Student: The target is a caspase recruitment domain from Popillia japonica: MDIKQVLTLRNLHSNIVHQCNFQMLLPHLMEHCVFSREDYPLCHKNGIHLGDEILFVLPTKGPQAFNHFVRALEETKQQNIADHIMKTLNEF

The starting design is an 87-residue minibinder: NPKVKRLEEETDDAADEVHYTEAKIRSLKHSLKKLGKYLKKKPDKNFEKMYKEIKKELKEAEKRLVVLEKEYRKVEKEYKKEKKKSQ

The two are predicted to dock like this:
Amino acid sequence: MDIKQVLTLRNLHSNIVHQCNFQMLLPHLMEHCVFSREDYPLCHKNGIHLGDEILFVLPTKGPQAFNHFVRALEETKQQNIADHIMKTLNEF
Amino acid sequence: NPKVKRLEEETDDAADEVHYTEAKIRSLKHSLKKLGKYLKKKPDKNFEKMYKEIKKELKEAEKRLVVLEKEYRKVEKEYKKEKKKSQ
């Protein structure tokens, strides 16, 4: 993941965690091969930290992980969050 | 057994806090590594400020992890004792 993409997600971390439906998002992230069975402990826990843990690990999931995350938001009708992320990225 | 169930939930909650903090630490270390590489090639005052902030946050998270691990071990020990009594 590019450094500006990393810093964008870091800056918006709290906003994304509070606004995003990660339960709907997770199957799409797995479909795009962003998450695997290696990530099972993160995906298995039903704790309040699921969104935080996804955002913590996402930057390590290859150069396309940011694009897959934004696409997953769009596919799950969370376009307002995707738009906010892209606007923040473009301001770097 | 209500006491055993309560202790199981407390142990799971403590484990969640440990896992969360470990994931946060890995994320902060990854950000510092990438940002450090970027700054070696292209100095940037805003990114240097962010680097210092992330480094401070990492130190705080590492201190918190020590506390959380101790709390986890304490409640896990109590849970195992009460579970053994109920067998």

How does it sit?

Tutor: All structures here are predicted, and the outcomes are computed from them, not measured. The binder's first helix runs from target His49 across Phe56 and Pro59 to Ile3. Its second covers target Leu7 and Arg10. This design is the current lead until a mutant improves on it.

Student: Binder Tyr20 touches target His49, Asp52 and Phe56, and binder Ala23 also meets Phe56. Would Y20W+A23E be a stronger or weaker candidate?

Tutor: Much weaker, the prediction suggests, with no reliable placement. Extra bulk or charge beside target Phe56 may be responsible.

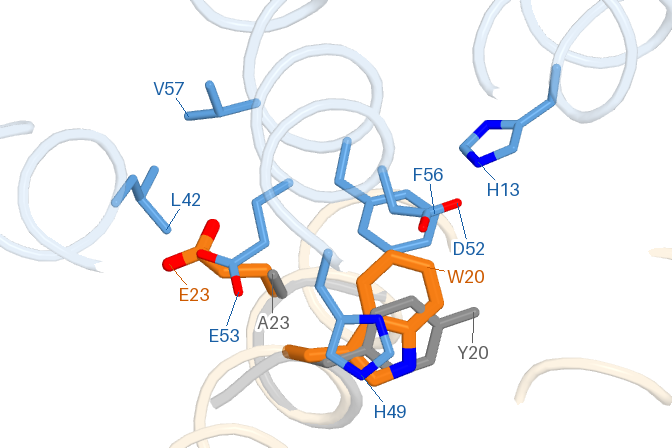
Y20W+A23E overlaid on the earlier pose near target Phe56, with old side chains gray, new ones orange and target residues blue. Throughout, dashed lines are the polar contacts of just the one model drawn; a bond that most other predictions lack is treated as absent in the text.

Student: Binder Phe47 contacts target Leu7 and Phe92, while Glu57 forms a salt bridge with target Arg10. Would binding be better or worse after F47W+E57R?

Tutor: Far worse, as modelled. No convincing complex forms, plausibly because arginine turns attraction into repulsion.

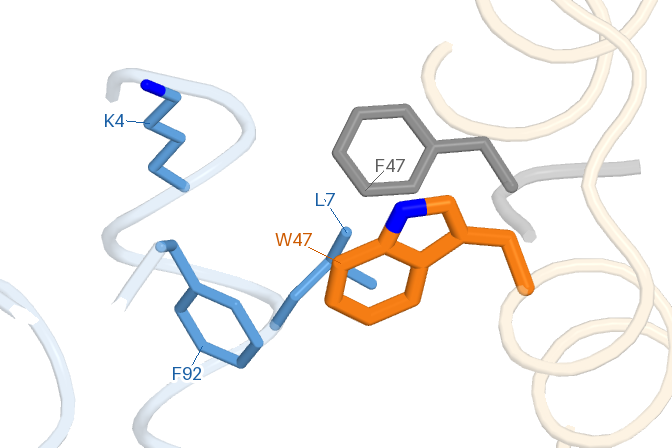
F47W near target Leu7 and Phe92.

Student: Binder Tyr38 rests on target Ile3. True or false: Y38Q+F47R would favor binding.

Tutor: False; it is predicted to disfavor binding heavily. The pose becomes uncertain, perhaps because polar replacements cover these hydrophobic residues poorly.

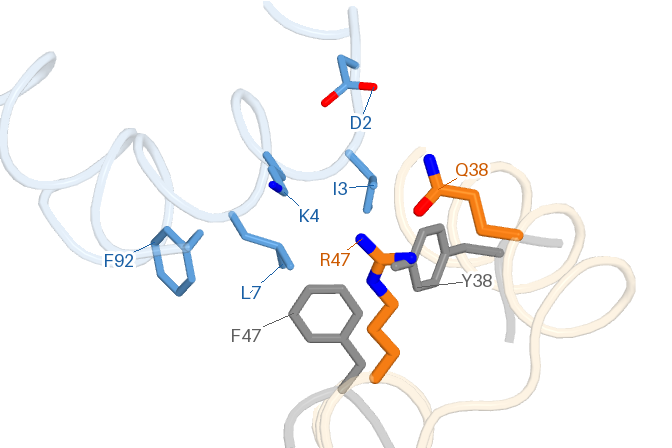
Y38Q+F47R near target Ile3, Leu7 and Phe92.

Student: Binder Ile54 lies against target Arg10. Is binding better after Y38E+I54V, or not?

Tutor: It's predicted to be worse. Both positions keep their partners, while binder Phe47 trades target Phe92 for Ile3. The shorter valine may cover Arg10 less well.

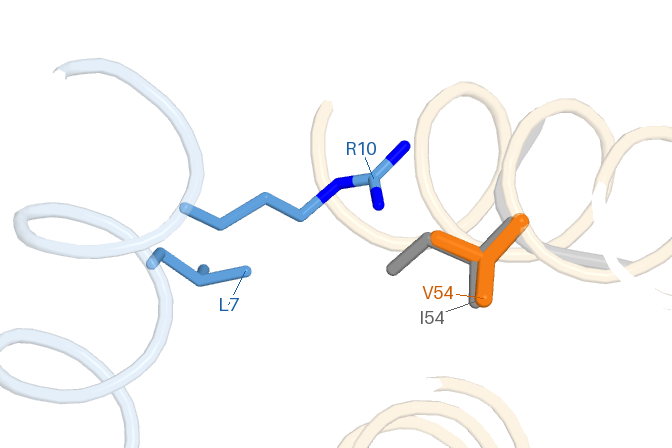
I54V near target Leu7 and Arg10.

Student: Binder His30 touches target Pro59 and Thr60, hydrogen-bonding to the proline's backbone. Is Y20R+H30F stronger or weaker than the current lead?

Tutor: Weaker, by prediction. Binder Arg20 gains a salt bridge to target Asp52, which probably cannot repay the lost tyrosine packing and the hydrogen bond that Phe30 cannot make.

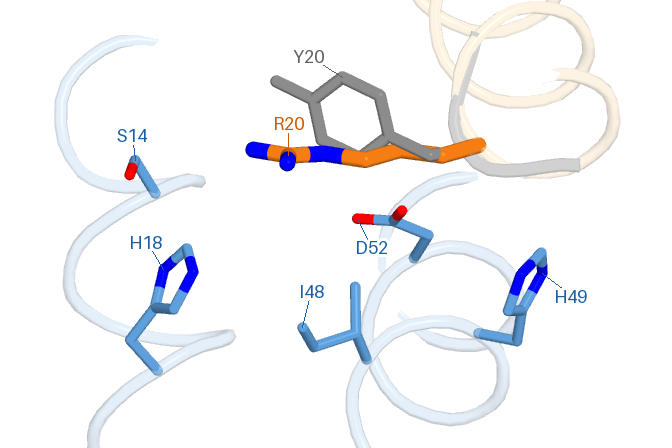
Y20R near target His49 and Asp52, with the old binder overlaid on the new pose.

Student: Binder Asp16 only grazes target Lys45 and His49. Is D16L+A23E predicted to be the better binder?

Tutor: No, predicted far worse, without a dependable pose. Both mutants containing A23E suggest that glutamate suits target Phe56 poorly, though neither isolates it.

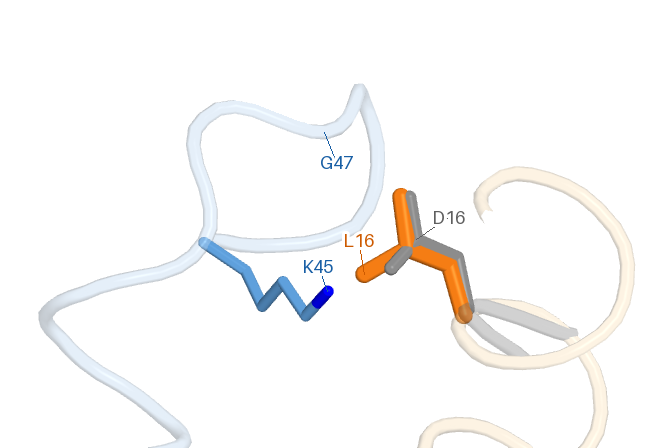
D16L overlaid on the earlier pose near target Lys45 and Gly47.

Student: Binder Lys24 and Ser27 both touch target Phe56. Would K24M+S27M be a stronger or weaker candidate?

Tutor: Weaker, it seems from the model. Both methionines still reach Phe56, so the contacts don't explain the decline.

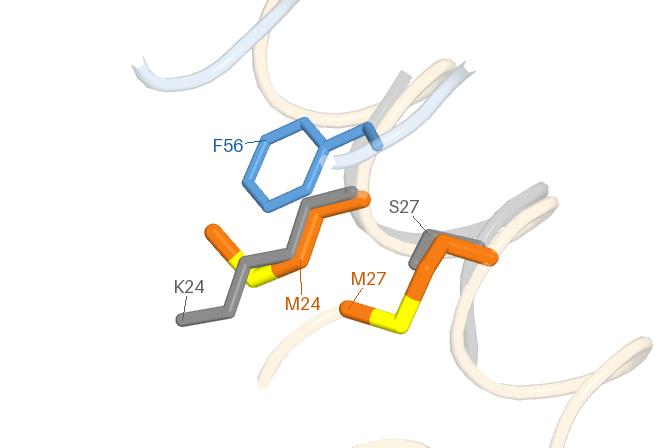
K24M+S27M beside target Phe56.

Student: Would binding be better or worse after E57Y, replacing only the salt-bridge partner of target Arg10?

Tutor: Far worse is the prediction, and the binder has no clear placement. This single edit points to the charge pair as an anchor.

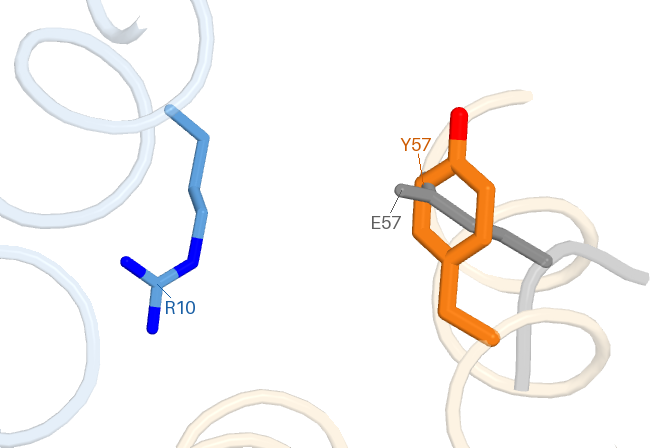
E57Y beside target Arg10.

Student: True or false: H30Y, replacing the histidine on target Pro59 and Thr60, would favor binding.

Tutor: True, as computed, and it becomes the current lead. Binder Tyr30 keeps both contacts and the backbone hydrogen bond. Its larger ring may fill the site better while still offering a donor.

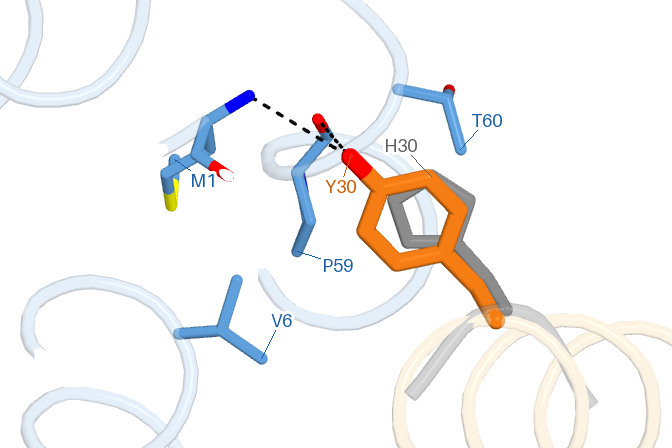
H30Y near target Pro59 and Thr60.

Student: Binder Ser27 meets target Phe56, and Ser31 brushes target Ile3 and Val6. Is binding better after S27G+S31L, or not?

Tutor: Better, yes, in the prediction, so both edits carry forward. Gly27 nearly lets go of Phe56, but Leu31 reaches target Arg10 and binder Ala23 gains target Glu53. Leucine against arginine's hydrocarbon stem may help, though the edits aren't separated.

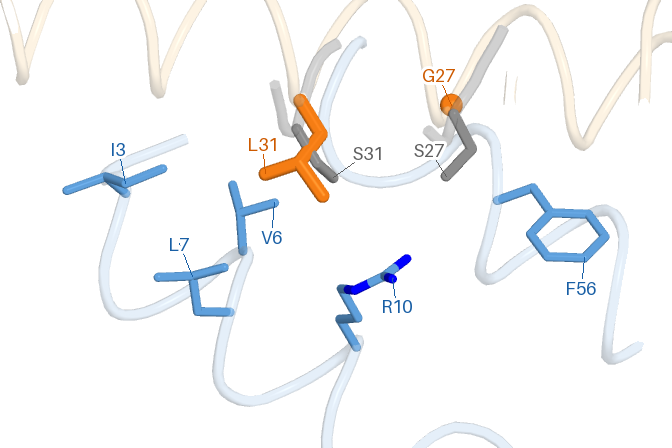
S27G+S31L near target Arg10 and Phe56.

Student: In the current lead, Ala23 touches target Glu53 and Phe56, and Tyr30 hydrogen-bonds to the backbones of target Met1 and Pro59. Is A23M+Y30R stronger or weaker?

Tutor: Weaker, as modelled. Met23 keeps only Glu53, while Arg30 bonds to the Phe56 backbone instead and stops covering Pro59. Losing the ring's contacts probably contributes.

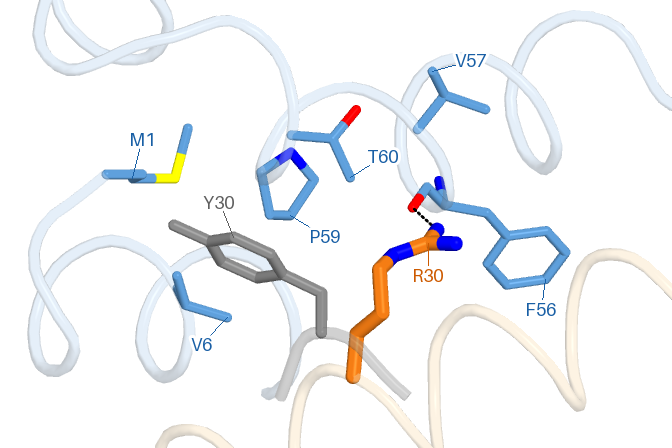
Y30R near target Phe56, Pro59 and Thr60.

Student: Binder Glu17 hydrogen-bonds to target His49, and Leu28 skims target Arg10. Is E17H+L28W predicted to be the better binder?

Tutor: No, predicted much worse. His17 finds no lasting partner and Trp28 remains peripheral, so a useful hydrogen bond seems lost without compensation.

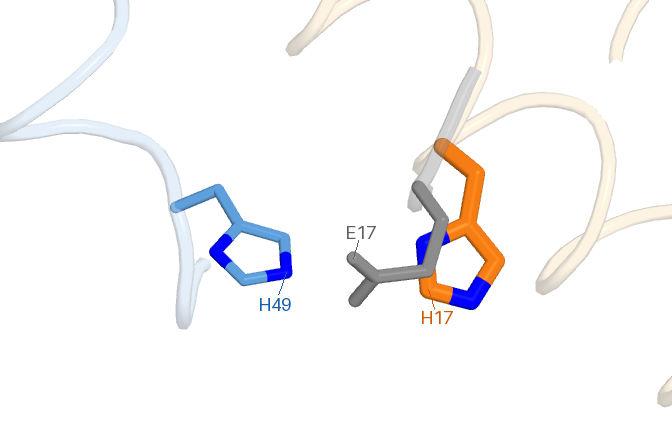
E17H beside target His49.

Student: Would Y30L, replacing the tyrosine bonded to target Met1 and Pro59, be a stronger or weaker candidate?

Tutor: Much weaker, the model suggests. Leucine still touches target Pro59 and Thr60 but makes neither hydrogen bond. Hydrophobic contact alone appears insufficient here.

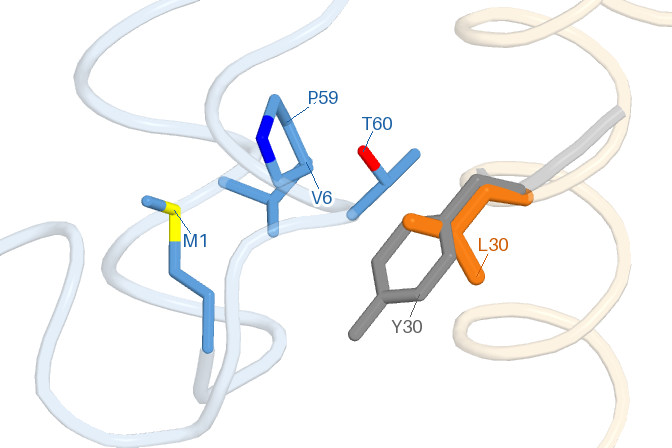
Y30L near target Met1, Pro59 and Thr60.

Student: Binder His19 rests on target Pro41, and Lys24 on target Phe56. Would binding be better or worse after H19Y+K24I?

Tutor: It's expected to be far worse. Both replacements keep those partners, but binder Tyr20 and Ala23 lose Phe56. Branched isoleucine might disturb the fit around that ring.

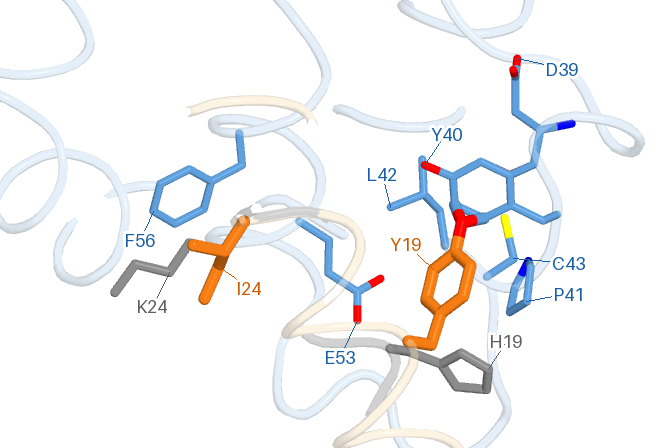
H19Y+K24I near target Pro41 and Phe56.

Student: True or false: Y20F+A23L, changing two binder residues on target Phe56, would favor binding.

Tutor: False; it is computed to disfavor binding. Phe20 keeps the tyrosine's partners and Leu23 adds target Val57, but binder Tyr30 loses its bond to target Met1. Added bulk may nudge the helix, or the missing hydroxyl may matter.

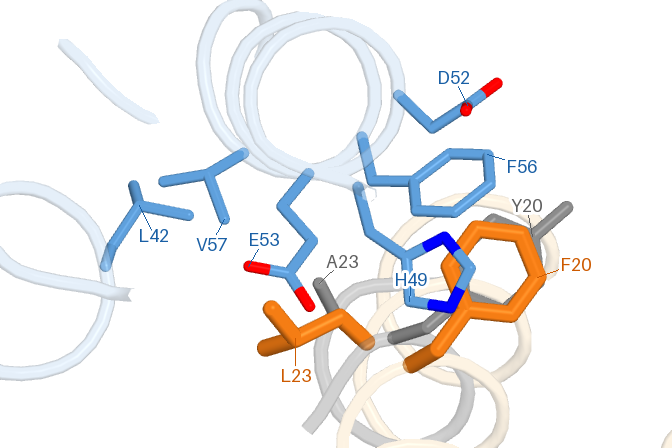
Y20F+A23L near target Asp52, Phe56 and Val57.

Student: Binder Leu35 covers target Ile3, and Ile54 covers target Arg10. Is binding better after L35A+I54R, or not?

Tutor: No, the prediction is worse. Ala35 hardly reaches Ile3, and Arg54 puts a positive charge beside Arg10. Lost packing and repulsion could both contribute.

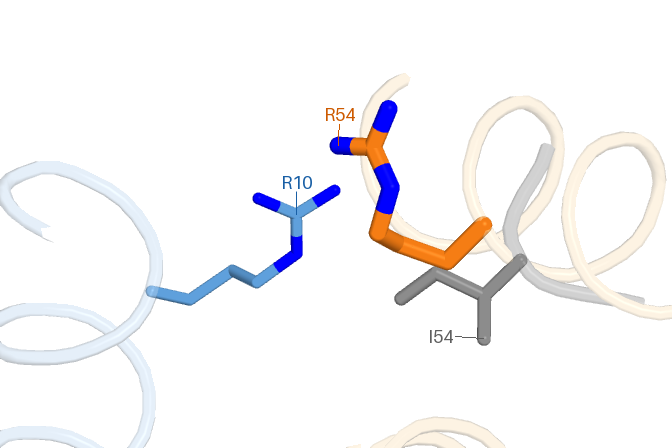
I54R beside target Arg10.

Student: Y20W+E57M replaces the tyrosine on target His49, Asp52 and Phe56, and the glutamate paired with Arg10. Is it stronger or weaker than the current lead?

Tutor: Far weaker, by prediction. The binder shifts: Trp20 moves to target Asp39, Tyr40, Pro41 and Glu53, and Met57 to target Phe56. Binder Tyr30 loses its bond to target Pro59. Removing the salt bridge may allow this slide.

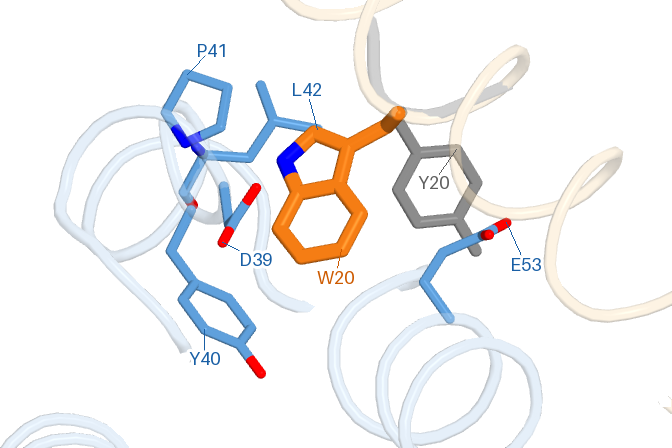
Y20W near target Asp39, Tyr40 and Pro41, with the old binder overlaid on the new pose.

Student: Binder Asp16 now touches and hydrogen-bonds to target His44, while Tyr38 sits on target Ile3. Is D16A+Y38E predicted to be the better binder?

Tutor: Yes, predicted better, and both edits stay. Ala16 touches His44 without the bond, and Glu38 keeps Ile3, joined by binder Lys34 and Phe47. Binder Glu17 adds packing against target His49. Perhaps alanine lets the helix settle closer, but neither edit appears alone, and Y38E also features in a weaker mutant.

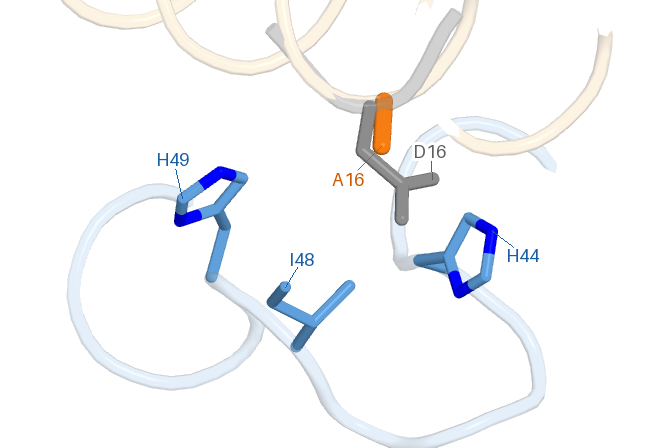
D16A near target His44, Ile48 and His49.

Student: Which design is best overall?

Tutor: The one carrying D16A+S27G+Y38E+S31L+H30Y, with a confidently modelled interface and far better predicted binding than the start: NPKVKRLEEETDDAAAEVHYTEAKIRGLKYLLKKLGKELKKKPDKNFEKMYKEIKKELKEAEKRLVVLEKEYRKVEKEYKKEKKKSQ

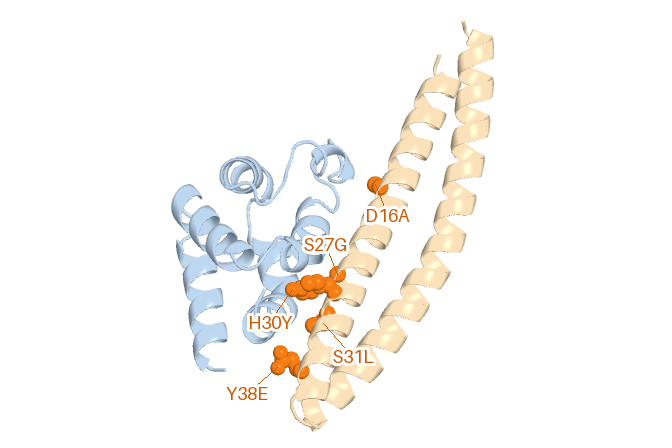
The final complex, with the target pale blue, the binder pale orange and side chains changed from the start as orange spheres.

Student: What does this target want from a binder?

Tutor: The clearest predicted preferences are glutamate at binder position 57, pairing with target Arg10, and tyrosine at 30, combining ring packing with hydrogen bonds to the target's Met1 and Pro59 backbones.

Less certainly, since the edits come in pairs, the predictions favor binder Glu17 facing target His49, and binder Tyr20, Ala23 and Lys24 around target Phe56. They favor small side chains at 16 and 27, and hydrophobic ones at 31, 35, 47 and 54 to cover target Ile3, Leu7 and Arg10.

They disfavor positive charge beside Arg10, losing the hydrogen bonds at position 30, and bulk or negative charge at 23. Simply making the binder more hydrophobic around Phe56 brings no predicted gain in these mutants.